Editing an antibody Fv against bacterial L-rhamnose mutarotase

The starting design is an antibody Fv that sits across a mostly helical surface of bacterial L-rhamnose mutarotase. All structures and binding effects here are inferred by computation, not observed.

Target sequence: MKRYCLALDLHDNPELVAQYEHWHKPENFRPEIKQSILEAGITNMEIYRFGTRLFMIMDTDDNFSFERKAAMDAANPQVQDWENFVWQFQKPVPGAKAGEKWTLMDNIFKL

Starting design: VH: QVQLVQSGAEVKKPGASVKVSCKAFGYTFTDYFIHWVRQAPGQGLEWVGWIDAGVGVTNYAQKFQGRVTMTRDTSISTAYMELSRLRSDDTAVYYCARQPRGEPGGYIWGQGTMVTVSS VL: DIQMTQSPSSVSASVGDRVTIACRASESIFENLNWYQQRPGKAPQLLIYATKLRASGVPSRFSGSGSGTDFTLTINSLQPEDFATYYCQQTLRSPYTFGGGTKLEIK

Co-folded model of the target and the binder:
């Protein structure tokens, strides 16, 4: 069991923020995207919002890697479609690498 | 000024392949997706697919899966669409277009490339 | 696939008229709809994105409205350069289907 925490921003537009949240409600979330997440070895995913900042907690099995997920996504047109769609709402956090969406956060403390 | 300039008209026989180019000017080519859309004579617009010009990831309409290949050359800011096993109903003008991404209103089209497929 | 239906297929109007063009999606697309203008012999050009947002340089006489399945493009006070074919496109998911077009002709 591995845990990753990631950050991303939304554009500062209430209508775009509301639409982003609309498409992440369980009744509106694309089932093929949920399936692709589970197949990549992600066992739990939660996204929190404060203002325009998003925080994701992602739990994975031991077979998960970001490289493997990227390869699976590139071969899946439904995932590409979803990523292209949500890009209109998203922007990288300050300091993100070029081309990066979700930025991996450092774990700076564990009790 | 943002501009997309496409290669010239092509005449092909059924069963051949065609490769259309789309050269970008006036913006950072690798920051945007390039869509391909076609229009048969006297008909409406049909979406073919897109390519992420930065990373080279592609997304094709199912109708074209297996016959279309989209590529790009970042050193010359050029996207390509290749369509194989051509049929007479592939006769159309093929457009490239830059997708808006995070910047509303950035959608710009090339001038189009006529591809005629006849025996 | 999401089917997009435009009506009317053509309309005749005079300079100065107000014209409304309808677009209907086969399922809800929320506000994920673009409008394009295509003049004869030219490539299409983006007019409206996200249902109601004007692209850069588009005159304020063009406006878009709607949500869900029913959308409209309105052109107030037609100008000579507005006589063209207009297309809607859903942008929710691939294939990014277009409506059949509405040809706006001078009366």
């Amino acid at each position: 069991m591995k845990r990753y925490c990631l950050a991303l921003d939304l554009h500062d537009n209430p209508e775009l923020v509301a639409q982003y949240e609309h498409w992440h409600k369980p009744e509106n979330f694309r089932p093929e995207i949920k399936q692709s997440i589970l197949e990549a070895g992600i066992t739990n995913m939660e996204i929190y919002r404060f203002g325009t900042r998003l925080f994701m907690i992602m739990d994975t099995d031991d077979n998960f890697s970001f490289e493997r997920k990227a390869a699976m996504d590139a071969a899946n047109p439904q995932v590409q479609d979803w990523e292209n769609f949500v890009w209109q709402f998203q922007k990288p956090v300050p300091g993100a690498k070029a081309g990066e969406k979700w930025t991996l956060m450092d774990n700076i403390f564990k009790l | 000024q943002v501009q997309l300039v496409q290669s010239g008209a092509e005449v092909k026989k059924p069963g051949a392949s065609v490769k259309v180019s789309c050269k970008a000017f006036g913006y950072t080519f690798t920051d945007y997706f390039i869509h391909w859309v076609r229009q048969a004579p006297g008909q409406g617009l049909e979406w073919v697919g897109w390519i992420d010009a930065g990373v080279g990831v592609t997304n094709y309409a199912q109708k074209f899966q297996g016959r279309v290949t989209m590529t790009r050359d970042t050193s010359i800011s050029t996207a390509y669409m290749e369509l194989s096993r051509l049929r007479s109903d592939d006769t159309a003008v093929y457009y490239c277009a830059r997708q808006p991404r995070g910047e509303p209103g950035g959608y710009i089209w090339g001038q189009g490339t006529m591809v005629t497929v006849s025996s | 696939d999401i089917q997009m239906t435009q009506s009317p297929s053509s309309v005749s109007a005079s300079v100065g008229d107000r014209v409304t063009i309808a677009c209907r999606a086969s399922e809800s697309i929320f506000e994920n709809l673009n409008w394009y203008q295509q003049r004869p012999g030219k490539a299409p050009q983006l007019l409206i994105y996200a249902t109601k947002l004007r692209a850069s340089g588009v005159p304020s006489r063009f406006s878009g409205s709607g949500s869900g399945t029913d959308f409209t493009l309105t052109i107030n006070s037609l100008q000579p350069e507005d006589f063209a074919t207009y297309y809607c496109q859903q942008t929710l998911r691939s294939p990014y289907t277009f409506g059949g077009g509405t040809k706006l002709e001078i009366k």

Numbering runs sequentially along each chain, and binder residues are marked heavy or light. Heavy F33, W50, V57 and R101 cover target Q80, N84 and W87. Light F30, N32 and L92 meet the patch around target Q19, W23 and F85, while light K52 pairs with target E15, and light S94 and Y96 hydrogen-bond to target D81.

Trial 1. Light S94 hydrogen-bonds to target D81 through both backbone and side chain. Would the light S94Y variant outcompete the starting design for the target?

Prediction: No, plausibly it would lose. No reliable pose emerges, perhaps because tyrosine is too bulky to reproduce serine's close bonds.

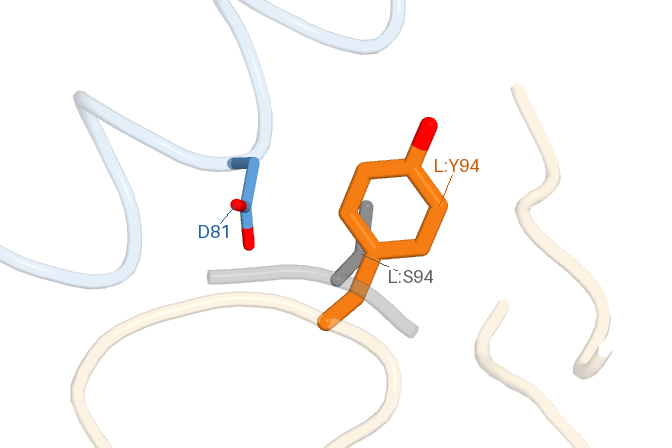
Light S94Y beside target D81, with the old side chain gray, the new one orange and target residues blue. The close-ups each come from a single predicted structure, whose polar contacts are dashed; only those that persist from model to model count as bonds in the text.

Trial 2. Light L92 rests on target W23 and F85 and bonds through its backbone to target R30. Light R93 grazes target R30 and D81, and light S94 bonds to that aspartate. Would light L92V, R93T and S94D hurt how this binder sticks?

Prediction: Yes, they are predicted to hurt badly. The variant has no dependable placement. Reduced hydrophobic contact and repulsion from target D81 are plausible causes, but cannot be separated.

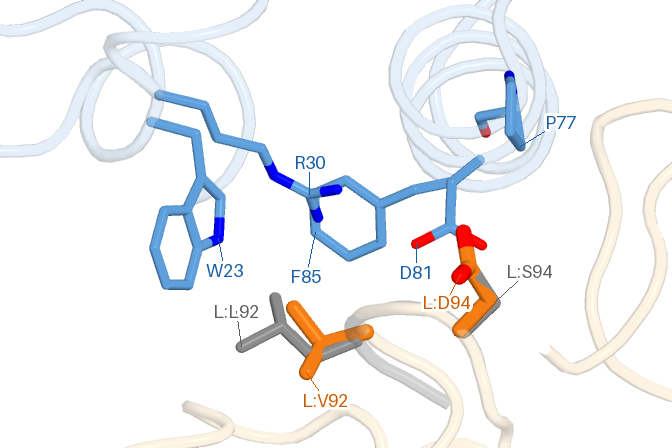
Light L92V and S94D, laid onto the earlier pose, with target W23, R30, P77, D81 and F85.

Trial 3. Heavy N59, in CDR-H2, only brushes target P77, Q80 and D81. Is heavy N59R tolerated without loss of affinity?

Prediction: Yes, and modelled affinity even improves, making this the parent sequence for further edits. Arginine lies against target P77. Light Y96 loses its bond to target D81, but heavy G102, light E31 and light N32 gain bonds to target Q88, Q19 and W23, respectively, so the benefit may be partly indirect.

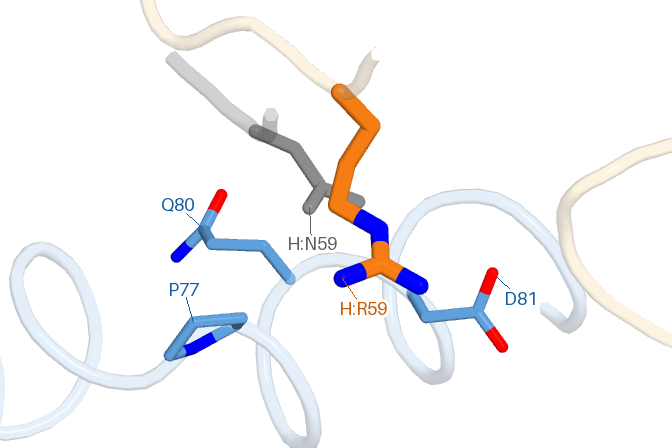
Heavy N59R with target P77, Q80 and D81.

Trial 4. Heavy R101, in CDR-H3, leans on target W87 and hydrogen-bonds to target H11 and Q90. What would you expect if heavy R101Y were applied?

Prediction: Expect much weaker binding. No convincing pose is found. In this loop context, a rigid ring may not fit where flexible arginine does.

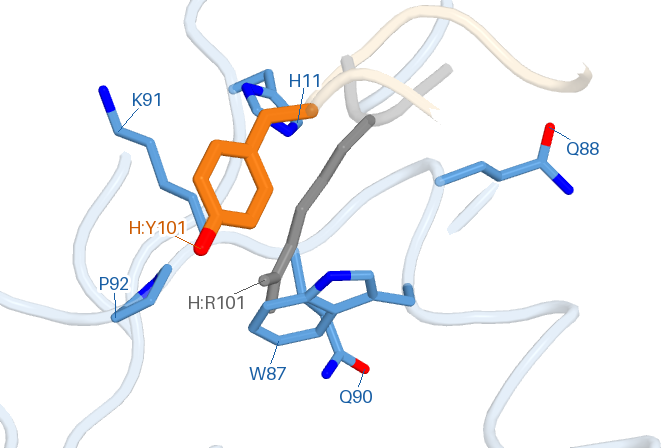
Heavy R101Y with target H11, W87, Q88 and Q90.

Trial 5. Heavy R59 touches target P77, light L53 touches target E15, and heavy Y107 has no steady partner. Would a variant with heavy R59N, heavy Y107I and light L53N outcompete the parent sequence?

Prediction: No, plausibly it would lose by a wide margin. Heavy N59 keeps target P77 and bonds to target D81, while neither other new residue engages. The pose shifts, giving up contacts with target N84 and W87, which may explain the drop.

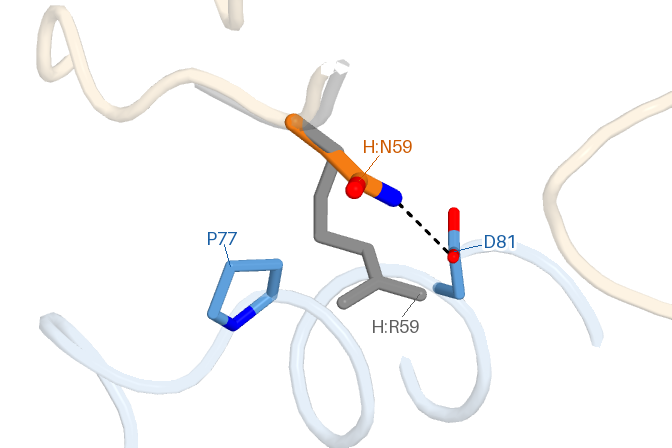
Heavy R59N with target P77 and D81, the old binder laid onto the new pose.

Trial 6. Heavy V57, in CDR-H2, sits against target Q80. Would heavy V57T hurt how the binder sticks?

Prediction: No, likely no real effect, and the edit is not kept. Similarly sized threonine retains the packing, reaches target A74 and hydrogen-bonds to target Q80. That bond may only repay the cost of taking a hydroxyl out of water.

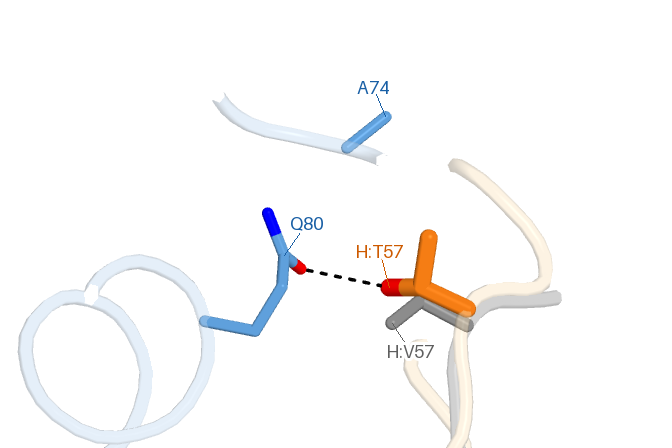
Heavy V57T with target A74 and Q80.

Trial 7. Heavy G102 bonds backbone to backbone with target Q88, light L53 contacts target E15, and light Y96 packs against and bonds to target N84. Are heavy G102A, light L53K and light Y96L tolerated without loss of affinity?

Prediction: No, computed affinity falls sharply, and the pose is uncertain. Alanine may restrict the loop, and leucine lacks tyrosine's hydroxyl, but no single edit can be blamed.

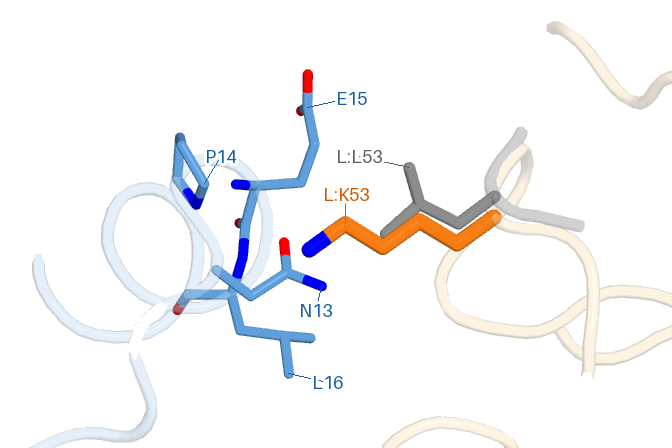
Light L53K, laid onto the earlier pose, with target N13, P14, E15 and L16.

Trial 8. Light N32, in CDR-L1, hydrogen-bonds to target Q19 and W23 and touches target F85. What would you expect from light N32V?

Prediction: Expect roughly unchanged binding, so the parent sequence stays. Valine nestles against target W23 and F85, and hydrophobic contact with these rings probably offsets the lost hydrogen bonds.

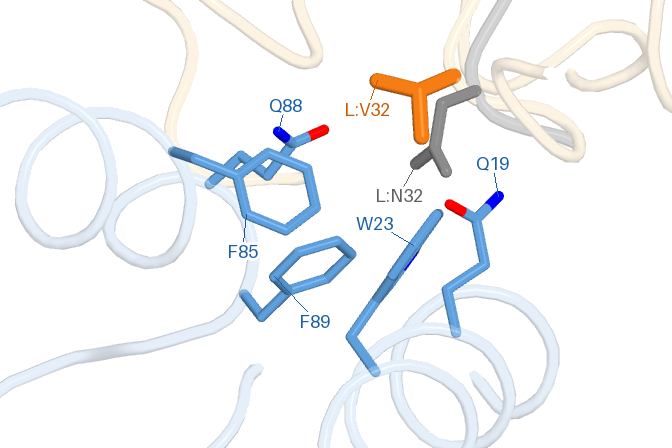
Light N32V with target Q19, W23, F85, Q88 and F89.

Trial 9. Heavy Q99, in CDR-H3, bonds to both the backbone and side chain of target N84 and rests on target W87. Would the heavy Q99P variant outcompete the parent sequence?

Prediction: No, plausibly it would lose heavily. It cannot be placed with confidence, probably because proline has no side-chain amide to make those bonds and may distort the loop.

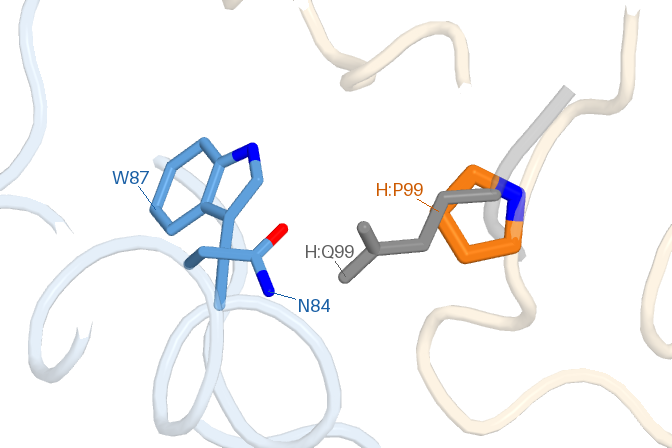
Heavy Q99P with target N84 and W87.

Trial 10. Heavy R101 spans target H11, W87 and Q90. Would heavy R101V hurt how the binder sticks?

Prediction: Yes, it is predicted to hurt. Valine contacts only target H11 and seems too short to reach the others. The light chain also loses contacts with target Q19, although heavy D31 and H35 gain hydrogen bonds.

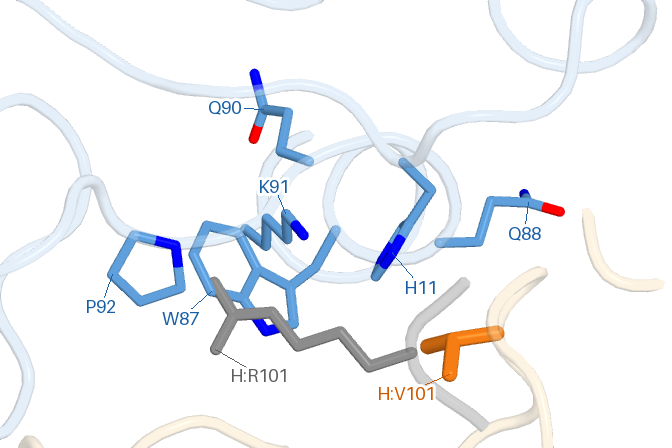
Heavy R101V with target H11, W87, Q88 and Q90.

Trial 11. Heavy Q99 offers its amide to target N84 while touching target W87. Is heavy Q99I tolerated without loss of affinity?

Prediction: No, much of the predicted affinity is lost. Isoleucine merely grazes target N84. Since it lacks proline's backbone constraint yet also fares poorly, glutamine's reach and hydrogen bonds are probably what matter.

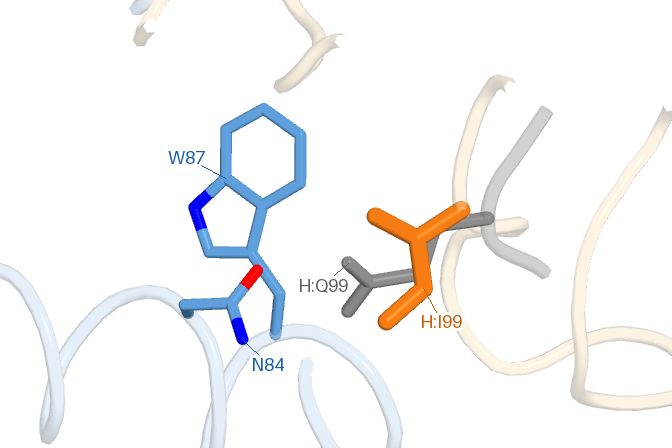
Heavy Q99I with target N84 and W87.

Trial 12. Heavy R59 meets target P77, light L53 meets target E15, and light T91 skims target F85 and Q88. What would you expect from heavy R59N with light L53N and T91S?

Prediction: Expect weaker binding, likely. Heavy N59 adds a bond to target D81, light S91 brushes target F85, and light N53 disengages. As in trial 5, the pose shifts and contacts with target N84 and W87 are lost, suggesting that one or both shared edits are responsible.

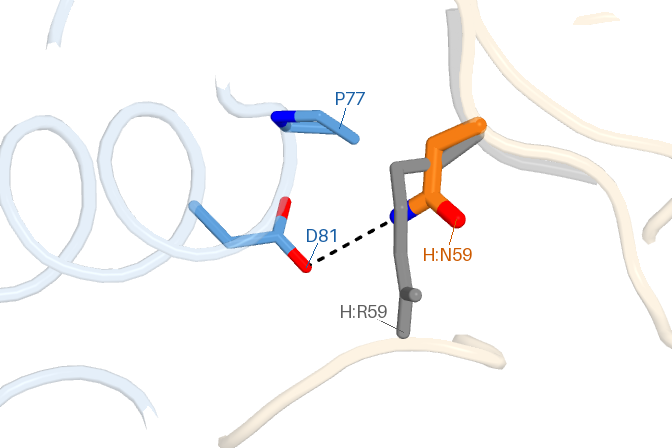
Heavy R59N with target P77 and D81, the old binder laid onto the new pose.

Trial 13. Light K52, in CDR-L2, forms a salt bridge with target E15. Would the light K52N variant outcompete the parent sequence?

Prediction: No, plausibly it would fall far behind. No trustworthy pose results. Neutral asparagine cannot form the bridge and may leave the repulsion between light E31 and target E15 uncompensated.

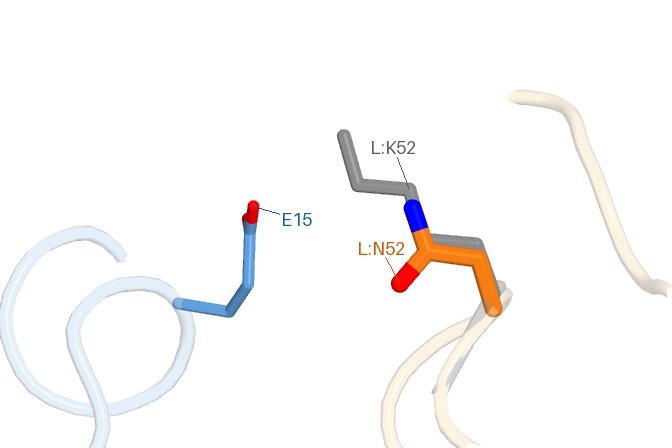
Light K52N, laid onto the earlier pose, with target E15.

Trial 14. In CDR-H2, heavy D52 has no lasting contact, while heavy V57 and R59 touch target Q80 and P77, respectively. Would heavy D52N, V57T and R59N hurt how the binder sticks?

Prediction: No, they are expected to help, actually, and this becomes the parent sequence. Heavy N52 bonds to target Q80, heavy T57 to the backbone of target A74, and heavy W50 to target D81. Heavy N59 still touches target P77. The threonine alone changed little, so the gain may reflect heavy N52 or the polar network as a whole.

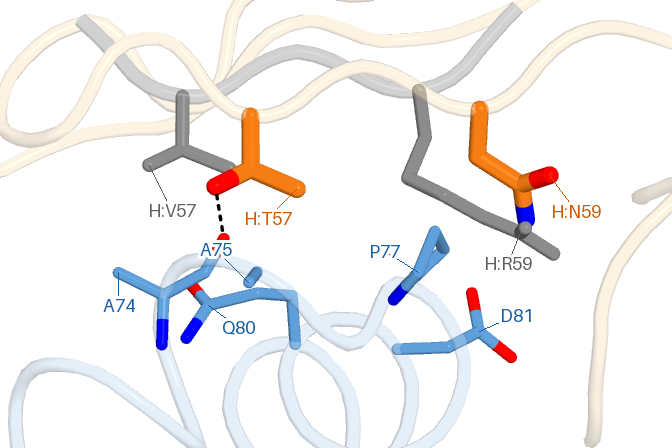
Heavy V57T and R59N with target A74, A75, P77, Q80 and D81.

Trial 15. Heavy P100 makes no steady target contact, and heavy R101 now simply rests on target W87. Are heavy P100G and R101Y tolerated without loss of affinity?

Prediction: Yes, and computed affinity even improves, so both are kept. Tyrosine packs against target H11 and W87, while glycine only grazes target Q88. The same tyrosine fared badly beside proline in trial 4, so glycine may free the loop to seat the ring, though CDR-H2 also differs between those trials.

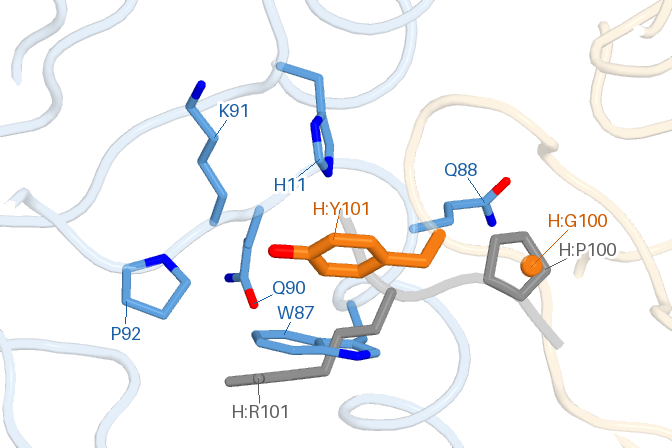
Heavy P100G and R101Y with target H11, W87, Q88 and Q90, the old binder laid onto the new pose.

The best design comes from trial 15 and is predicted to bind far better than the start. It carries heavy D52N, V57T, P100G and R101Y, with heavy N59 restored and the light chain unchanged.

Final design: VH: QVQLVQSGAEVKKPGASVKVSCKAFGYTFTDYFIHWVRQAPGQGLEWVGWINAGVGTTNYAQKFQGRVTMTRDTSISTAYMELSRLRSDDTAVYYCARQGYGEPGGYIWGQGTMVTVSS VL: DIQMTQSPSSVSASVGDRVTIACRASESIFENLNWYQQRPGKAPQLLIYATKLRASGVPSRFSGSGSGTDFTLTINSLQPEDFATYYCQQTLRSPYTFGGGTKLEIK

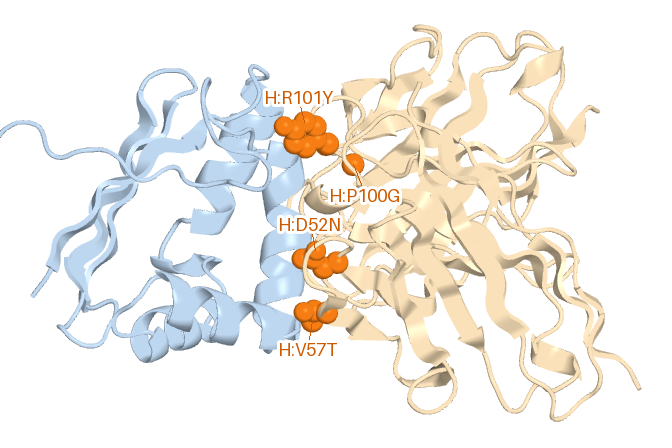
The final complex, with the target pale blue, the binder pale orange and side chains that differ from the start as orange spheres.

The predictions favor three polar anchors: glutamine at heavy 99 for target N84, positively charged lysine at light 52 for target E15, and a small serine at light 94 for target D81. Heavy 101 appears to need enough reach to cover target W87, from arginine or from tyrosine accompanied by heavy G100. Neutral polar side chains at heavy 52, 57 and 59 are favored as a set facing target A74, P77 and Q80, while light 32 accepts asparagine or valine.

The predictions disfavor replacing the anchors, shortening heavy 101 to valine, or placing tyrosine there with no other edit. Less certainly, because these positions were only edited in groups, they favor keeping leucine at light 53 and 92, tyrosine at light 96 and glycine at heavy 102.